Binder design against an HTH LytTR-type domain-containing protein

The target is an HTH LytTR-type domain-containing protein from the Bacteroidota/Chlorobiota group.

Target sequence: MNEPTRLSLHDKVLFEDGSHCCLVALREVRYFETFGNYSKTFFPEGSLLIHRSLNYLESRLPSDHFFRANRQFIVNFSHIQNVHLLKDSTYSIVMSCGKQINISRRRSAAFRELLCL

Starting minibinder: SDELIKELIKILEKQGITLIVLYEFKSGAVEVLAEDKNGDVYPFRLRKPFTPEEIEQAIKLAKEALKEAKQ

In silico complex, binder last:
Amino acid sequence: MNEPTRLSLHDKVLFEDGSHCCLVALREVRYFETFGNYSKTFFPEGSLLIHRSLNYLESRLPSDHFFRANRQFIVNFSHIQNVHLLKDSTYSIVMSCGKQINISRRRSAAFRELLCL
Amino acid sequence: SDELIKELIKILEKQGITLIVLYEFKSGAVEVLAEDKNGDVYPFRLRKPFTPEEIEQAIKLAKEALKEAKQ
Repeated sequence: MNEPTRLSLHDKVLFEDGSHCCLVALREVRYFETFGNYSKTFFPEGSLLIHRSLNYLESRLPSDHFFRANRQFIVNFSHIQNVHLLKDSTYSIVMSCGKQINISRRRSAAFRELLCL
Repeated sequence: SDELIKELIKILEKQGITLIVLYEFKSGAVEVLAEDKNGDVYPFRLRKPFTPEEIEQAIKLAKEALKEAKQ
């Protein structure tokens, strides 16, 4: 039953160099973006590059908090600031950090489901 | 900033070293955990902006530190 998806312990152990180790809690992550064979994780204190694909991350992240927006992004639903419905019935979102991300057509129906109460 | 990180990855790959995780702080500090082909894991640090020479030196120092720890 263990979910071995947390990054925080590696960040703490990896950086014992006199500067404070940053423990990255998933609730602080705004989004993930593809970066070649890596994924780049964005949060207020900086960013974290990990050698894992978005497909891998999608399988490990809590699905009630993170949404695969398209091939290039996974977003934290709690940090979406604005949602715009586009002419083609897809969505454009703005994250709390100002990043604009498009929800792909294939993902738009699922995204709409999350917006409804 | 993405360009510096791409160059870092290229230099690592050229030496048969795989980047496992890289933490980029707002301060410009960059902390790396990497693994070589022997399975050895190396932490090292850089500060932006960094040069290819600084990357090479950081890797060299990290390998030397691991060697000393193993005796």

Every structure and every statement about binding here comes from computation, not from experiment.

The opening step is p.Asp2Asn + p.Phe25Arg. In the binder's first helix, Asp2 rests on target Phe35 and forms a salt bridge with target Lys40; Phe25, in the first strand, only grazes target Glu45. Predicted affinity is higher, and this becomes the current lead. Asn2 keeps Phe35 and hydrogen-bonds to Lys40. Arg25 stays peripheral, though its charge may suit the nearby Glu45; either change could be responsible.

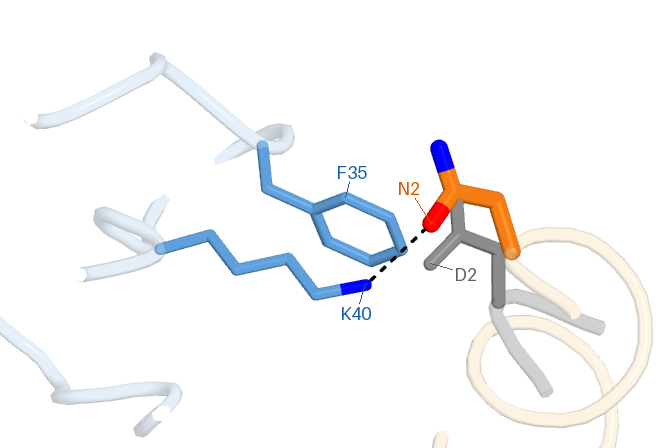
The p.Asp2Asn change beside target Phe35 and Lys40, with the old side chain gray, the new one orange and target residues blue. Only one of the repeated predictions is pictured each time, with dashes for its possible hydrogen bonds; the discussion ignores those that don't recur across predictions.

Next comes p.Leu19Ile + p.Tyr23Phe, both in the first strand. Leu19 packs against target Tyr38 and bonds to it through its backbone, while Tyr23 lies on target Cys22, Phe43 and Leu48. Computed binding goes down. Ile19 keeps its contacts, but Phe23 loses Cys22, so reduced coverage of this hydrophobic patch may contribute.

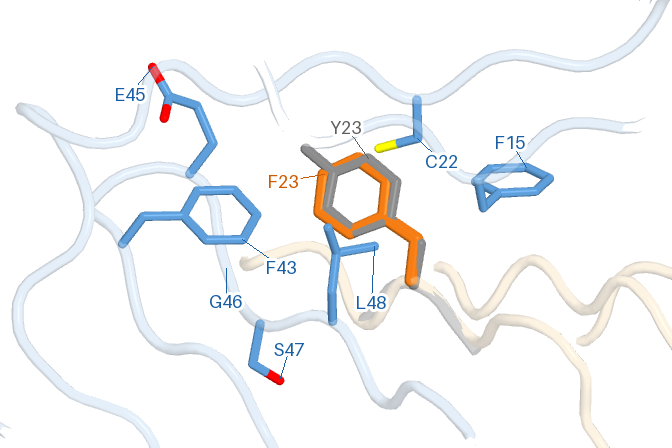
The p.Tyr23Phe change near target Cys22, Phe43 and Leu48.

In p.Asn2Glu + p.Val21Ala, the outgoing Asn2 touches target Phe35 and Lys40, and first-strand Val21 touches target Phe15 and Leu48. Predicted affinity is about the same, so the current lead stays. Glu2 retains only Phe35 and Ala21 only Phe15, suggesting that neither lost contact is essential.

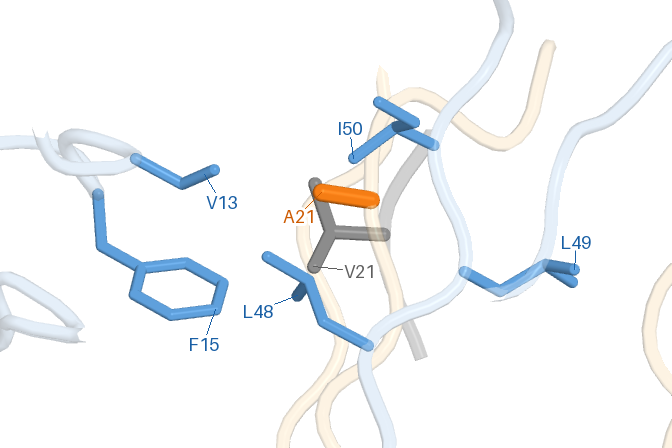
The p.Val21Ala change near target Phe15 and Leu48.

The following step is p.Leu19Ile + p.Val21Ala + p.Glu24Leu. Leu19 sits on target Tyr38 and Val21 on target Phe15 and Leu48; first-strand Glu24 makes a salt bridge with target Lys40 and pairs backbones with target Ser47. The calculation disfavors the combination. Leu24 preserves the pairing but has no charge for the bridge, a plausible cost. Ile19 also loses its backbone bond, and both Ala21 and binder Tyr23 lose Leu48.

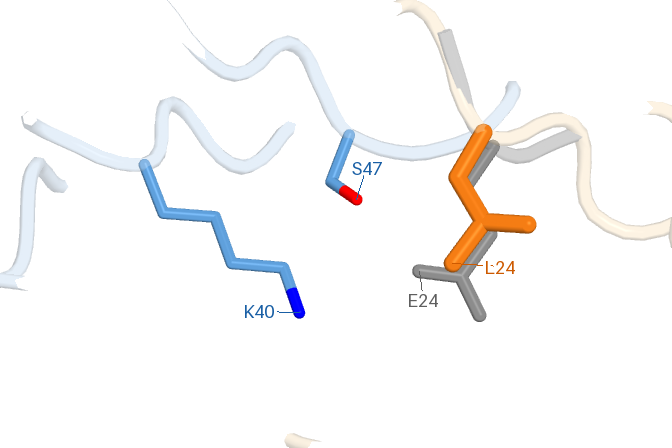
The p.Glu24Leu change beside target Lys40 and Ser47.

With p.Glu24Tyr + p.Leu33Val, the partner of target Lys40 and Ser47 is replaced along with Leu33, which touches target Asp17 from the second strand. This is predicted to diminish binding. Val33 still reaches Asp17, whereas Tyr24 keeps only the backbone pairing, and binder Lys26 loses its hydrogen bond to target Pro44. The missing salt bridge is again a likely cause.

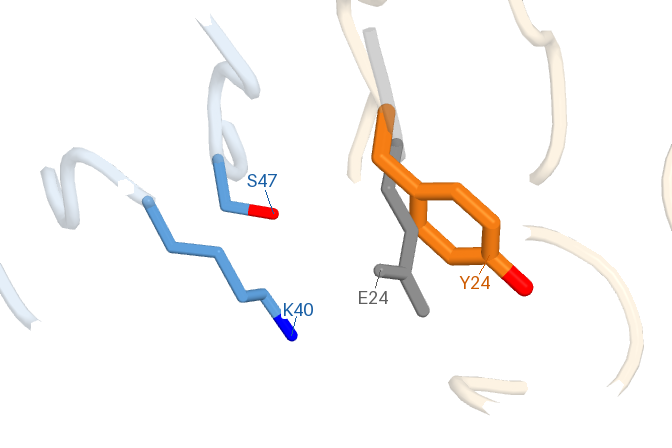
The p.Glu24Tyr change beside target Lys40 and Ser47.

The step p.Leu19Tyr + p.Leu33Ala replaces the leucines that touch target Tyr38 and Asp17, respectively. Predicted affinity is lower. Tyr19 moves onto target His51, Ala33 meets target Phe15, and binder Ile20 loses its backbone pairing with His51. The larger ring may be unsettling this end of the strand.

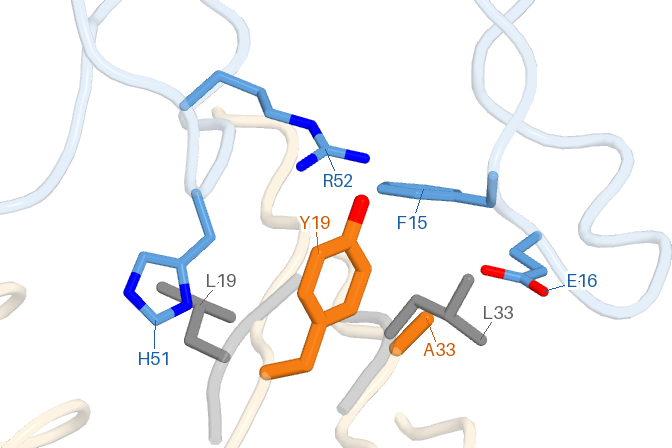
The p.Leu19Tyr + p.Leu33Ala changes near target Phe15 and His51, with the old binder overlaid on the new pose.

Then comes p.Val21Gly + p.Leu33Val, where Val21 packs against target Phe15 and Leu48, and Leu33 against target Asp17. Computed binding goes up, and both changes enter the current lead. Gly21 only brushes target Phe15 and Leu49, and Val33 shifts to target His20. Binder Ile20 loses its pairing with target His51, and Tyr23 loses Leu48. Smaller side chains might relieve crowding, but the contacts do not explain the gain.

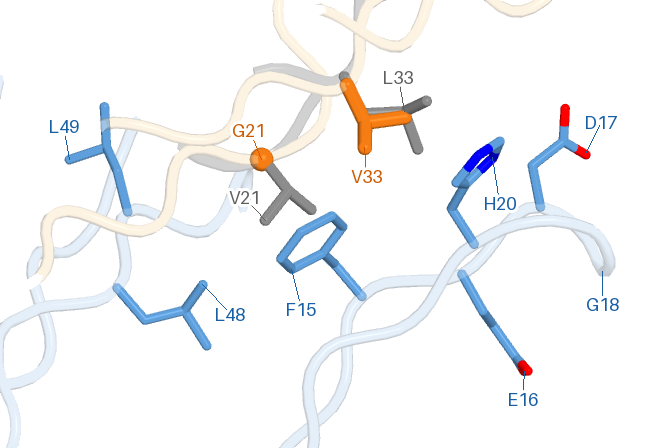
The p.Val21Gly + p.Leu33Val changes near target Phe15, Asp17, His20 and Leu48.

The next step is p.Ile9Leu + p.Leu19Lys + p.Glu24Asp. Ile9, in the first helix, shares target Tyr38 with Leu19, and Glu24 engages target Lys40 and Ser47. Predicted affinity is far lower. The pose shifts, with Leu9 spreading over target Phe35, Tyr38 and Leu49, and Lys19 leaving for target His51. Asp24 makes no salt bridge despite its charge, perhaps because it is too short.

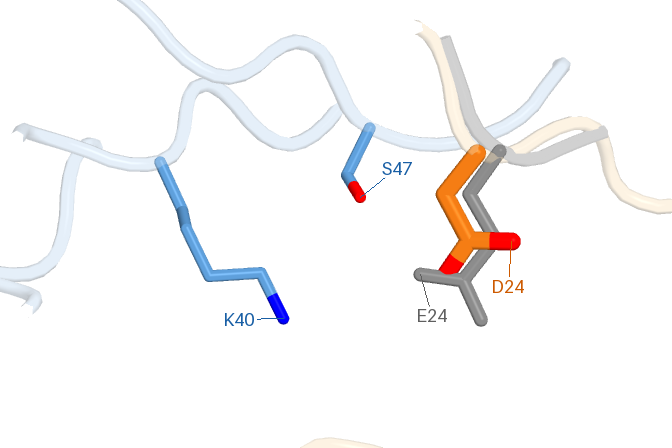
The p.Glu24Asp change beside target Lys40 and Ser47.

In p.Arg25Gly + p.Glu35Arg + p.Pro43Ala, Arg25 skims target Glu45 and Gly46, second-strand Glu35 has no steady partner, and third-strand Pro43 rests on target His20. The calculation disfavors this set. Gly25 and Ala43 keep similar contacts, and Arg35 just reaches target Asp17. These contacts offer no explanation, though adding a glycine and removing a proline could loosen the binder's sheet.

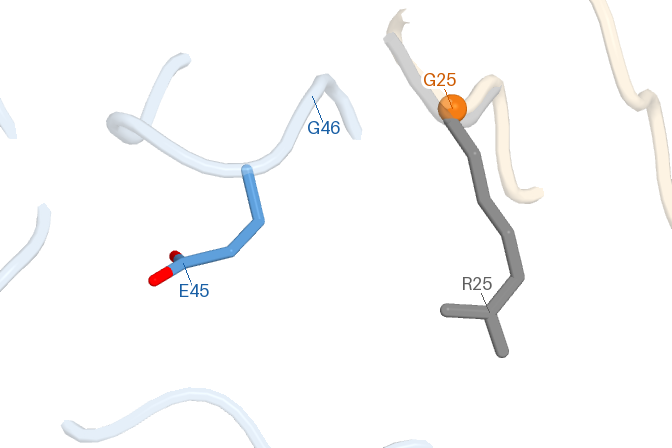
The p.Arg25Gly change near target Glu45 and Gly46.

The step p.Thr18Ile + p.Tyr23Met alters first-strand Thr18, on the fringe of target Tyr38 and His51, and Tyr23, on target Cys22 and Phe43. Computed binding is essentially unchanged, and neither change is kept. Ile18 remains marginal, flexible Met23 adds target Leu48, and binder Ile20 pairs with His51 again. The patch apparently does not require an aromatic ring.

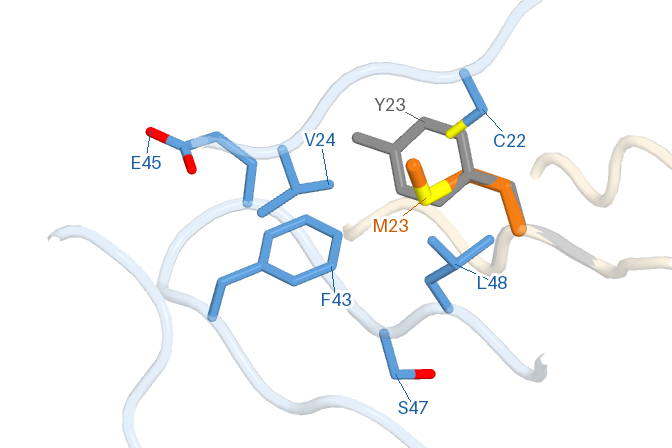
The p.Tyr23Met change near target Cys22, Phe43 and Leu48.

Next is p.Ile5Lys + p.Lys26Arg. Ile5 packs against target Phe35 from the first helix, while loop residue Lys26 bonds to the backbones of target Pro44 and Glu45 and leans on the latter. Computed binding goes down sharply. No reliable pose emerges, so there are no new contacts to read. A charge at hydrophobic position 5 is the more drastic substitution, but its effect is not isolated.

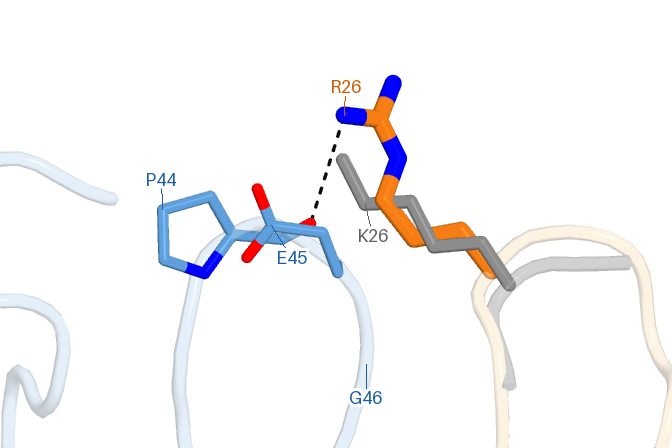
The p.Lys26Arg change near target Pro44, Glu45 and Gly46.

With p.Lys6Gln + p.Glu24Ile, the residues replaced are first-helix Lys6, lying on target Phe35, and Glu24, bound to target Lys40 and Ser47. The pair is predicted to diminish binding greatly. Gln6 keeps Phe35 and Ile24 keeps the backbone pairing, leaving the lost salt bridge as the likeliest culprit.

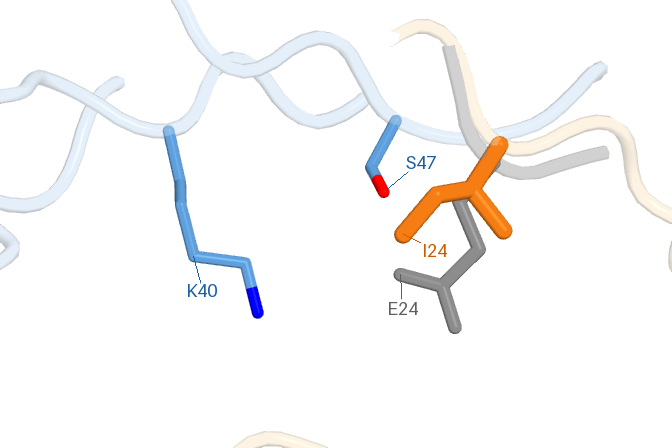
The p.Glu24Ile change beside target Lys40 and Ser47.

The following step is p.Tyr23Met + p.Val32Ala + p.Phe50Tyr. Tyr23 touches target Cys22 and Phe43; second-strand Val32 and loop residue Phe50 have no steady target contact. The calculation favors the set, which becomes part of the current lead. Met23 adds target Leu48, and binder Ile20 regains its pairing with target His51. Both also happened in the neutral step with Met23, so Ala32 or Tyr50, still without steady contacts, may help indirectly through the binder's fold.

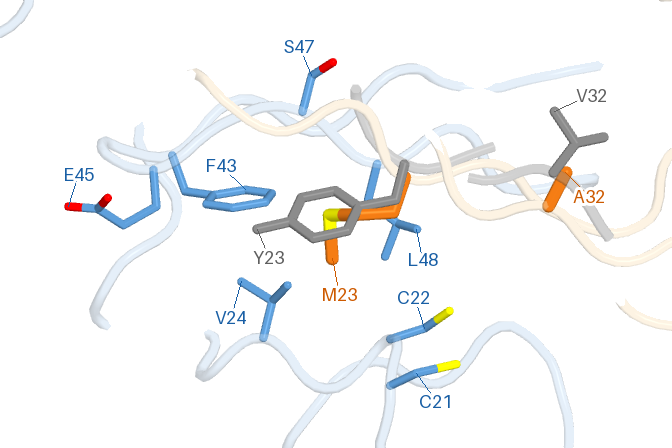
The p.Tyr23Met + p.Val32Ala changes, with target Cys22, Phe43 and Leu48.

In p.Glu24Phe + p.Val33Phe, Glu24 starts out bonded to target Lys40 and Ser47, and Val33 now rests on target Phe15. Predicted affinity is lower. Phe33 extends to target His20 and Leu23, but Phe24 loses the salt bridge and the side-chain bond to Ser47. The added packing seems not to repay those polar losses.

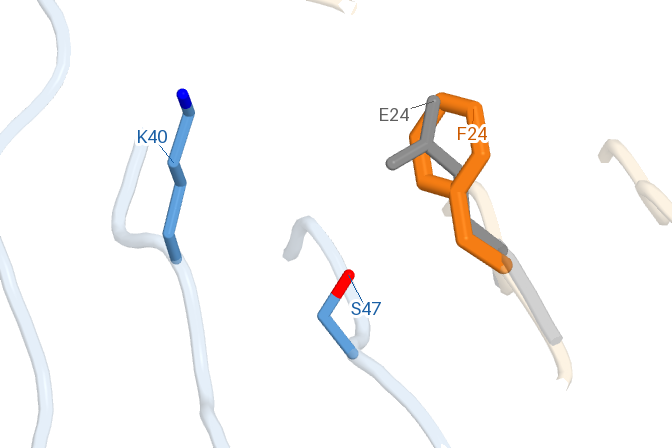
The p.Glu24Phe change beside target Lys40 and Ser47.

The step p.Leu19Gln + p.Leu22Met replaces Leu19, on target Tyr38, and first-strand Leu22, whose backbone pairs with target Leu49. Computed binding goes down. Met22 keeps the pairing and adds packing, but Gln19 turns to hydrogen-bond with target His51. Binder Ile20 trades His51 for Tyr38, and Glu24 loses its bridge to target Lys40, suggesting a disturbance along the whole strand.

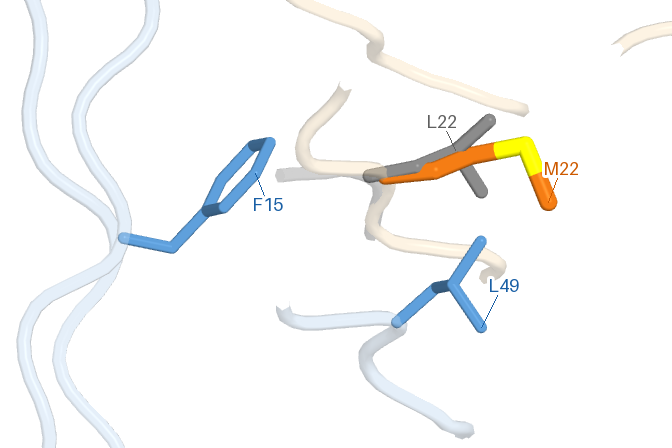
The p.Leu22Met change near target Phe15 and Leu49.

Next comes p.Leu19Ile + p.Ile20Trp + p.Arg25Val, all in the first strand. Leu19 holds target Tyr38, Ile20 pairs with target His51, and Arg25 brushes target Glu45 and Gly46. The calculation strongly disfavors the result. The complex cannot be modelled with confidence; bulky Trp20 might obstruct strand pairing, but no contacts are available to confirm that.

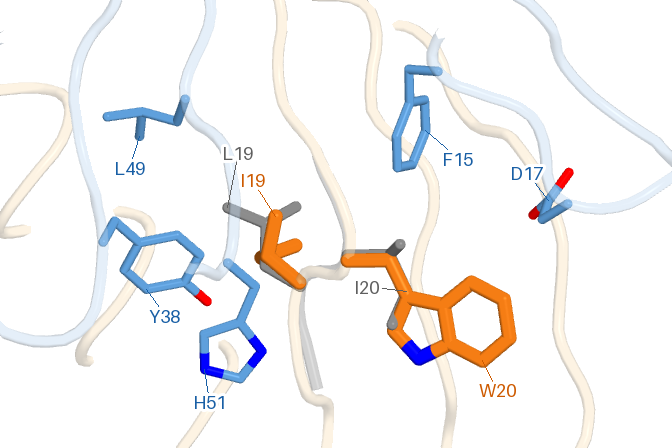
The p.Leu19Ile + p.Ile20Trp changes near target Tyr38, Leu49 and His51.

The best design overall carries p.Asp2Asn + p.Val21Gly + p.Tyr23Met + p.Phe25Arg + p.Val32Ala + p.Leu33Val + p.Phe50Tyr. Its predicted affinity is far higher than the starting binder's, and its interface is modelled with confidence.

Final sequence: SNELIKELIKILEKQGITLIGLMERKSGAVEAVAEDKNGDVYPFRLRKPYTPEEIEQAIKLAKEALKEAKQ

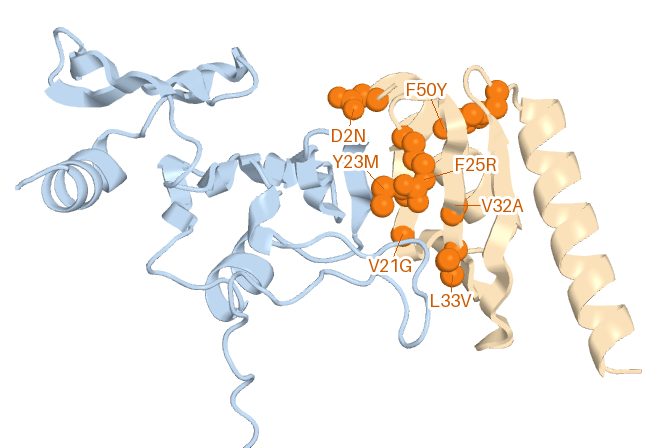
The whole final complex, with the target pale blue, the binder pale orange and side chains that differ from the start as orange spheres.

The predictions favor a binder that pairs its backbone along the target's edge, with Ile20, Leu22, Glu24 and Lys26 meeting target His51, Leu49, Ser47 and Glu45, respectively. Two side chains stand out: Glu24, with the charge and reach for target Lys40, and Leu19, seated on target Tyr38. Every step replacing either is disfavored, although each includes other changes. In the helix, the favored design has Asn2, Ile5 and Lys6 on target Phe35, and Ile9 on target Tyr38.

Position 23 suits a long, largely hydrophobic side chain, methionine or tyrosine, that covers target Cys22 and Phe43. Glycine at 21 and valine at 33 are favored together, and Arg25, Ala32 and Tyr50 are worth keeping though their individual effects are unknown. The predictions argue against trading the Lys40 salt bridge for more packing, and against residues at 19 that abandon Tyr38 for His51. Lysine at 5 and tryptophan at 20 also warrant caution, since each appears only in a design without a dependable pose.